# Mutations in a minibinder against a YqgF-like resolvase

The target was the Holliday junction-type resolvase (YqgF-like protein) of Acidithrix ferrooxidans.

Target sequence: MAKYVALDLGKRRVGVAVGNNLIGVAVPSESFLVSGDLMLEIDKLVSHLMDYDPSVIVIGDPVSLNGSSGIASSWVHEIGNEIARVGKIEIVYVDERLTTRSATRELAQTGQRGKKLRSRVDSASAAVILSSYFDTINGHDS

Starting binder sequence: SEQDKEIYRDVLEQIEHLEKLFEVNAKSAQRILEKLMNSMAKFPDSKEIIEARIKLRELKEKFDRLSQ

All structures and effects on binding reported here came from computation, not from experiment.

1. Lys35→Tyr, in the binder's second helix, was predicted to weaken binding relative to the starting design. Both side chains rested on target Val25, and tyrosine added a hydrogen bond to target Glu106. The contacts did not explain the loss, although a rigid ring may suit this site less well than a flexible chain. The mutation was dropped.

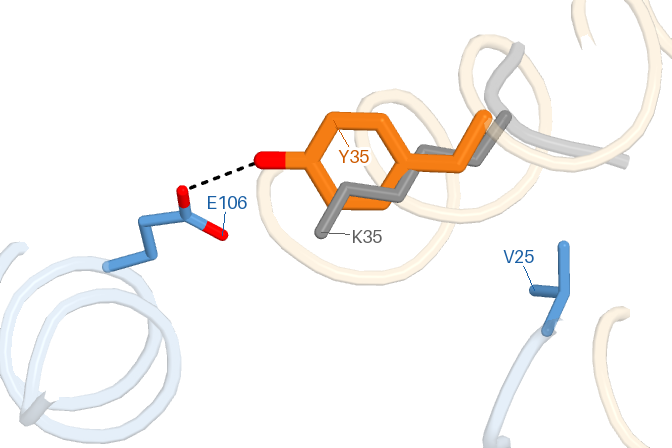
Lys35→Tyr, with the old side chain in gray, the new one in orange and target Val25 and Glu106 in blue. Only one of the repeated predictions is pictured each time, with dashes for its possible hydrogen bonds; only those that persist from model to model count as bonds in the text.

2. Glu6→Gln/Lys35→Glu left predicted binding about the same and was not kept. In the first helix, Gln6 settled against target Met1, which glutamate had only grazed, while Glu35 retained the contact with target Val25. A positive charge at position 35 therefore seemed dispensable in this design.

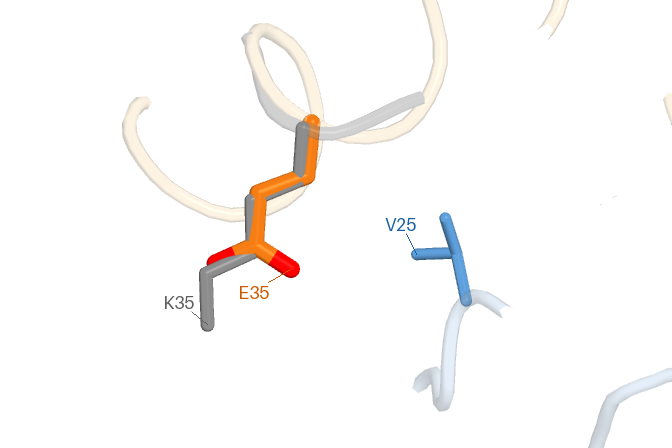
Lys35→Glu beside target Val25.

3. Val24→Asp, at the end of the first helix, made no appreciable difference to predicted binding. Valine had lain against target Lys116, Leu117 and Arg120, whereas aspartate met only Arg120, forming a salt bridge. The charge pair may have offset the lost packing. Val24 was retained.

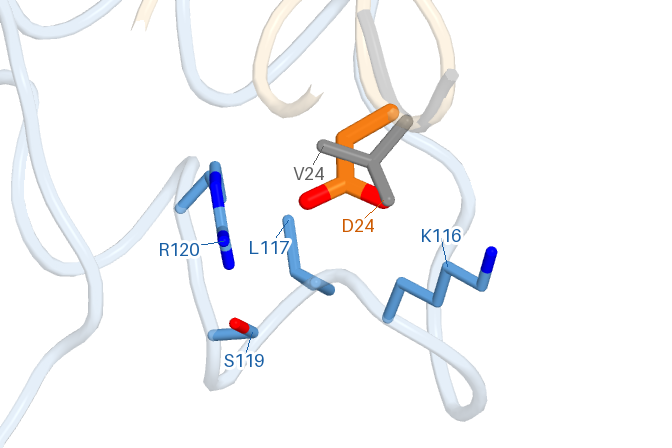
Val24→Asp with target Lys116, Leu117, Ser119 and Arg120.

4. Ile7→Val, in the first helix, was predicted to leave binding essentially unchanged. The shorter side chain no longer reached target Leu22 but stayed on Ile23, suggesting that a slightly smaller branched residue could serve this hydrophobic loop. The starting design remained the best so far.

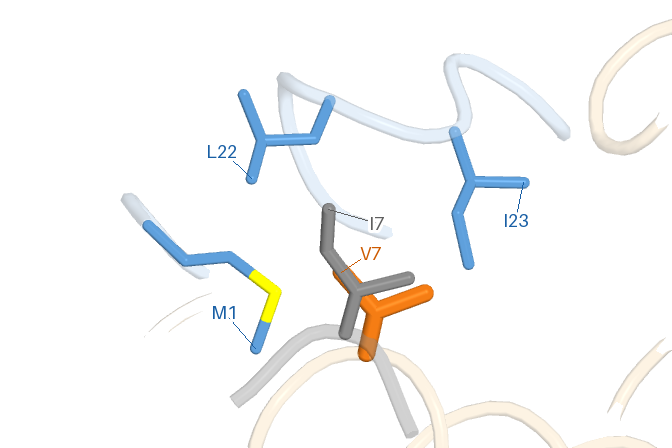
Ile7→Val with target Met1, Leu22 and Ile23.

5. Glu6→Asp had a neutral effect on predicted binding and was not adopted. Aspartate preserved the negative charge and turned a glancing contact with target Met1 into a fuller one. As in round 2, closer packing on that residue brought no evident benefit.

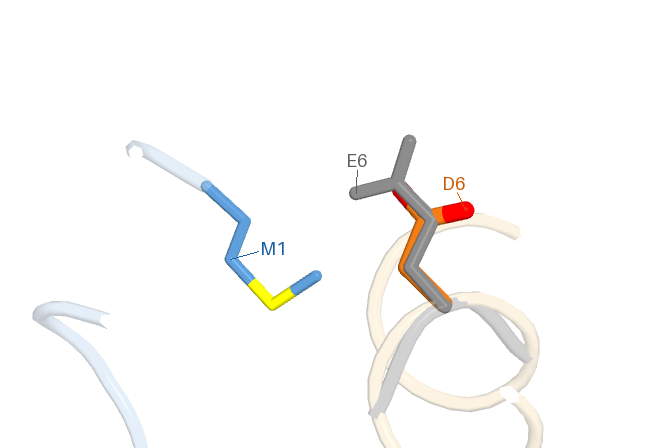
Glu6→Asp beside target Met1.

6. His17→Phe/Leu18→Asn was predicted to impair binding severely and was discarded. The original first-helix residues had contacted target Val18 and Val27, respectively, but the variant could not be placed reliably on the target. A polar amide facing Val27 was one plausible cost, though either mutation could have been responsible.

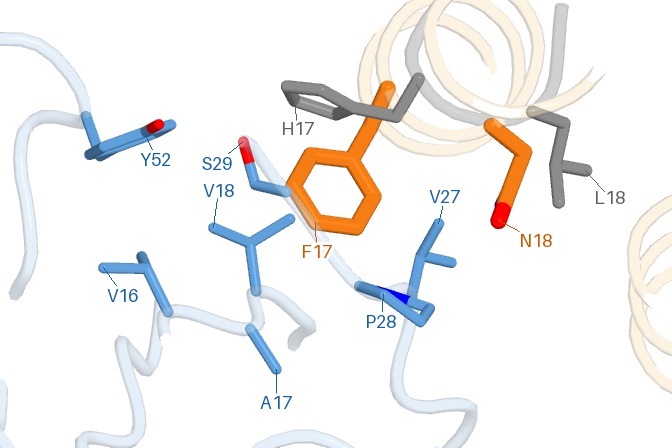
His17→Phe/Leu18→Asn laid onto the earlier design's pose, with target residues including Val18, Val27, Pro28, Ser29 and Tyr52.

7. Ile32→Phe, in the second helix, was predicted to weaken binding greatly. The ring kept isoleucine's contact with target Pro28 and also reached Ala26 and Ala127. However, binder Lys35 lost its packing on target Val25, as did binder Phe43 on target Leu22, so the added bulk may have disturbed the seating of the helix. Ile32 stayed.

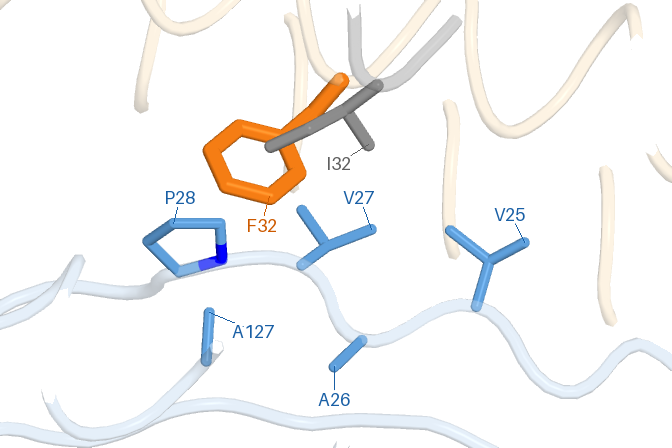
Ile32→Phe with target Val25, Ala26, Val27, Pro28 and Ala127.

8. Leu21→His, in the first helix, was predicted to improve binding. Leucine had touched target Pro28 and Arg120, while histidine kept only Pro28. A flat imidazole ring may fit well against proline, but the contacts alone did not account for the gain. This variant became the best design so far and the basis for the next round.

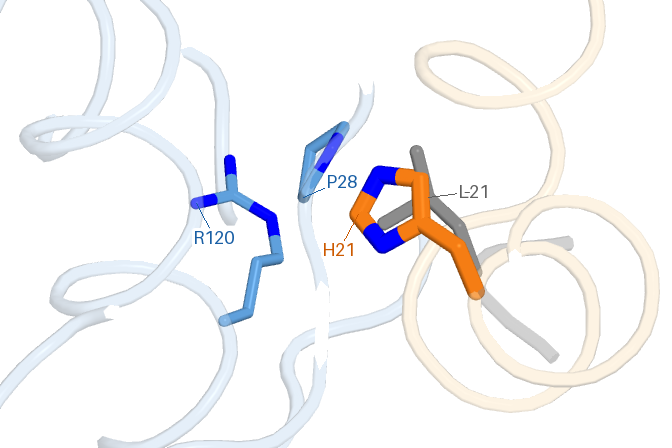
Leu21→His with target Pro28 and Arg120.

9. Gln3→Phe/Glu13→Asp was predicted to weaken binding sharply and was rejected. Phe3 lay on target Leu22 as glutamine had, but Asp13 lacked the salt bridge from Glu13 to target Lys3, perhaps because it was too short. Binder Ile7 also came away from target Leu22. The effects of the two first-helix mutations could not be separated.

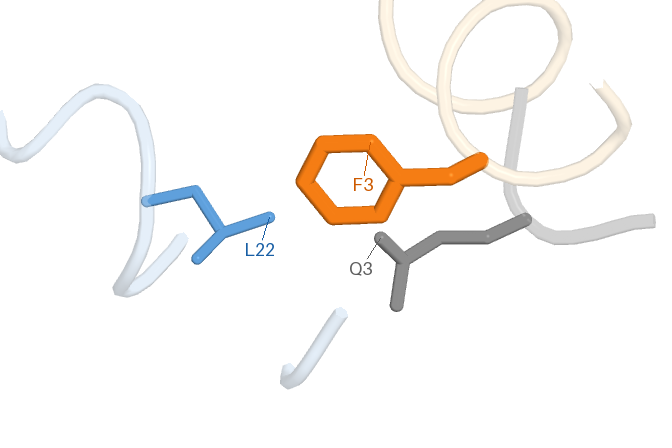
Gln3→Phe beside target Leu22.

10. With Ile32→Leu, binding was predicted to be greatly impaired. Leucine still sat on target Pro28, so the contacts offered no clear cause. Together with round 7, the result suggested that this site depended on isoleucine's β-branched shape, beyond hydrophobicity alone. Isoleucine was again retained.

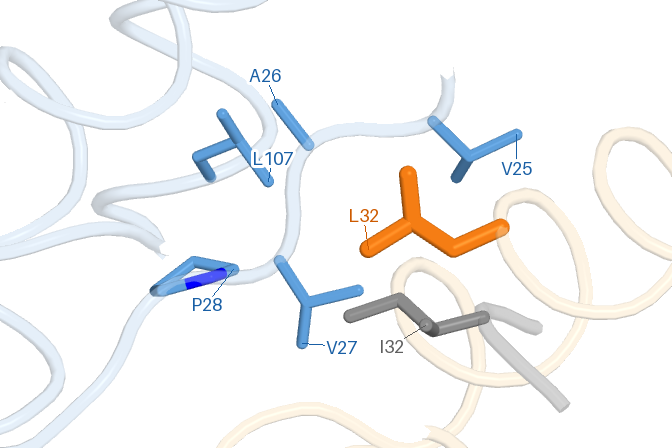
Ile32→Leu with target Val25, Ala26, Val27, Pro28 and Leu107.

11. Glu23→Asp/Met40→Leu was predicted to weaken binding and was set aside. In the first helix, position 23 lost a marginal contact with target Lys116. In the second, Leu40 stayed on target Ile23, but binder Ser39 and Phe43 stopped packing against that residue. A branched replacement for flexible methionine may have disrupted this cluster, although neither mutation was tested alone.

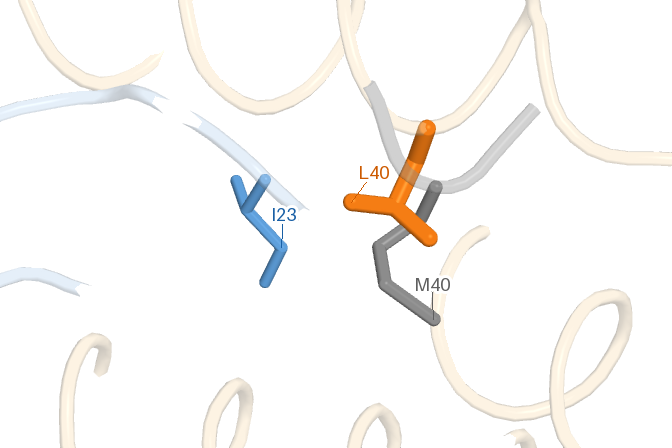
Met40→Leu beside target Ile23.

12. Glu6→Asp/Leu18→Val was predicted to impair binding markedly and was not kept. Asp6 again moved onto target Met1, while Val18 scarcely reached target Val27, against which leucine had rested. Among other shifts, binder His21 exchanged target Pro28 for Glu30, and binder Phe22 took up the proline contact. Because Glu6→Asp had been neutral in the starting design, shortening residue 18 was the likelier cause.

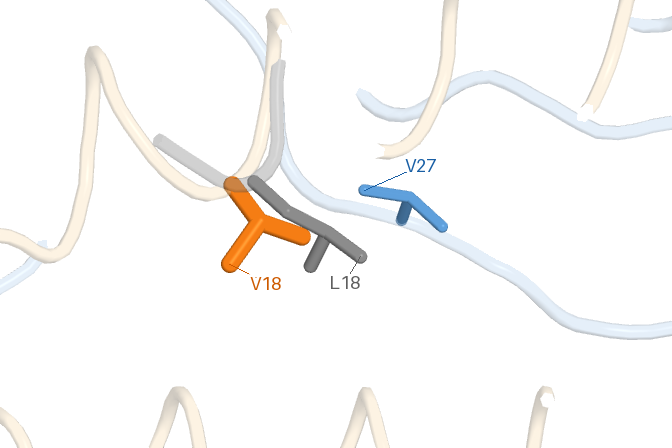
Leu18→Val beside target Val27.

13. For His21→Val/Val24→Glu, the prediction was weakened binding. Val21 remained on target Pro28. Glu24 gave up target Lys116, lay along Arg118 and Arg120, and hydrogen-bonded across the target stretch from Arg118 to Val121. These bonds brought no net benefit, possibly because of the lost histidine ring or the cost of stripping water from glutamate. Neither mutation was carried forward.

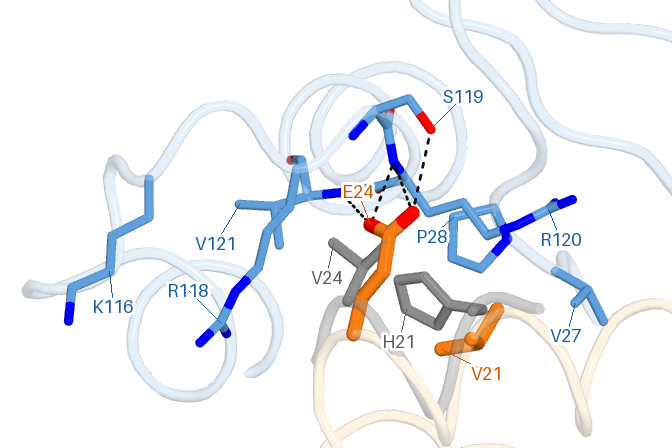
His21→Val/Val24→Glu with target residues including Pro28, Arg118, Ser119, Arg120 and Val121.

14. Gln3→Met/Asp10→Ser, both in the first helix, was predicted to impair binding and was dropped. Met3 kept the contact with target Leu22, and Ser10, like aspartate, touched target Met1 and hydrogen-bonded to Asn20. Elsewhere, binder Gln14 gained a hydrogen bond to the backbone of target Val25, but binder Ser39 and Met40 lost their hold on target Ile23. That loosening may have driven the decline.

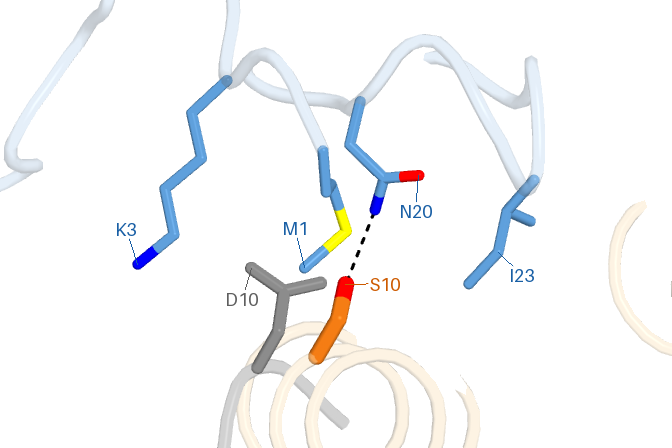
Asp10→Ser with target Met1, Lys3, Asn20 and Ile23.

15. Ile7→Phe was predicted to weaken binding substantially. In the best design so far, isoleucine contacted target Leu22. Phenylalanine spread over target Met1, Leu22 and Ile23, while binder Gln3 lost its contact with Leu22. Since valine had been tolerated, the ring was probably too bulky for this spot. Ile7 was kept.

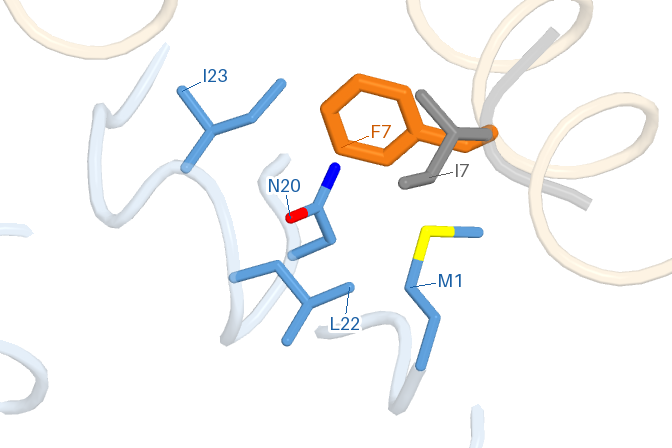
Ile7→Phe with target Met1, Asn20, Leu22 and Ile23.

16. Gln14→Ala/His21→Leu was predicted to impair binding severely and was rejected. In the first helix, alanine gave up most of glutamine's packing on target Val27, while Leu21 stayed on target Pro28. The return to leucine undid round 8, and the size of the loss suggested that trimming Gln14 carried an additional cost.

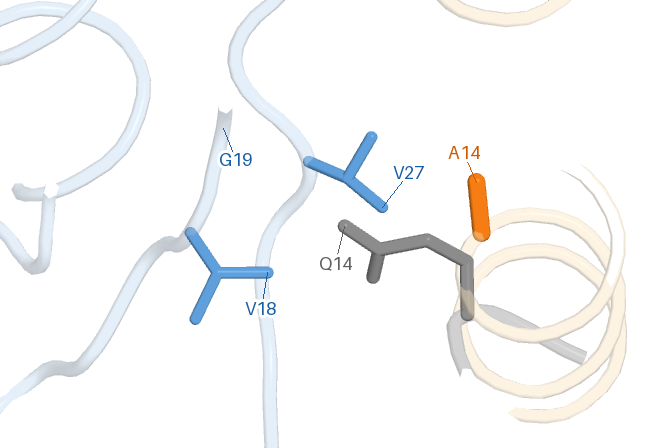
Gln14→Ala with target Val18, Gly19 and Val27.

17. His17→Asn/Ser28→Leu was predicted to strengthen binding. Histidine had only brushed the target in the best design so far, whereas Asn17 packed against target Ser29 and hydrogen-bonded to it. In the second helix, Ser28 had made no lasting contact, but Leu28 nestled among target Thr104, Leu107, Ala108 and Ala124. Binder Arg31 also reached target Leu107, and binder Lys35 gained a hydrogen bond to target Ser131. Both the polar pairing and the burial of a largely nonpolar helical patch may have helped, and the mutations were carried forward together.

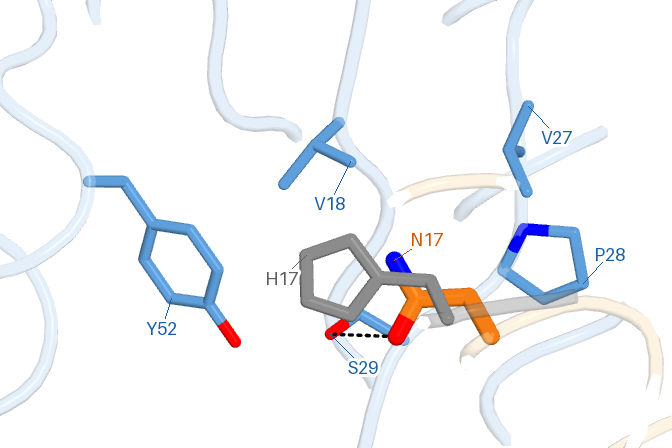
His17→Asn with target Val18, Val27, Pro28, Ser29 and Tyr52.

18. Glu23→Lys was predicted neither to strengthen nor to weaken binding appreciably, and was not adopted. Neither side chain made a persistent contact with the target, which probably explained why reversing the charge mattered so little.

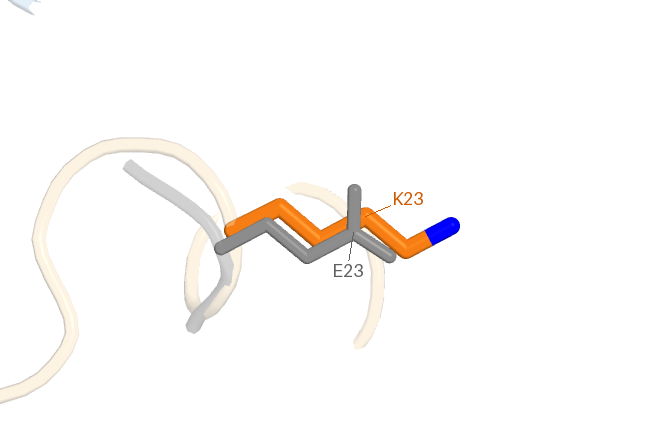
Glu23→Lys, with no target residue near enough to be drawn.

The best design overall carried His17→Asn/Leu21→His/Ser28→Leu. It was predicted to bind far better than the starting design, and its interface was modelled with confidence.

Final binder sequence: SEQDKEIYRDVLEQIENLEKHFEVNAKLAQRILEKLMNSMAKFPDSKEIIEARIKLRELKEKFDRLSQ

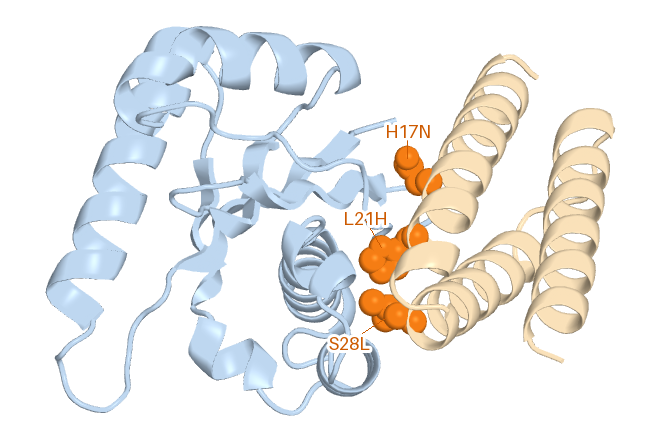
The final complex, with the target in pale blue, the binder in pale orange and the side chains that differ from the start as orange spheres.

The predictions favored a binder that fitted two helices closely around the target segment from Asn20 to Ser29. At the center, target Val27 and Pro28 were best served by a full-length leucine at binder position 18, β-branched isoleucine at 32, histidine at 21 and probably the reach of glutamine at 14. Binder Gln3, a modestly sized aliphatic residue at 7, Ser39, Met40 and Phe43 covered target Leu22 and Ile23, while binder Lys35 and Leu36 covered target Val25. Small polar residues at binder positions 10, 25 and 39 supplied hydrogen bonds to target Asn20 and the backbones of Leu107 and Ile23, respectively. A hydrogen-bonding asparagine at 17 was favored in combination with a hydrophobic leucine at 28, which extended the interface onto the target's helices.

Binder positions 6, 23 and 24 each tolerated at least one substitution. The predictions disfavored aromatic rings at 7, 32 and 35, leucine at 32, and variants with a shorter or polar residue at 18. Added contacts often came with weaker predicted binding, especially when existing ones along the central target segment were lost.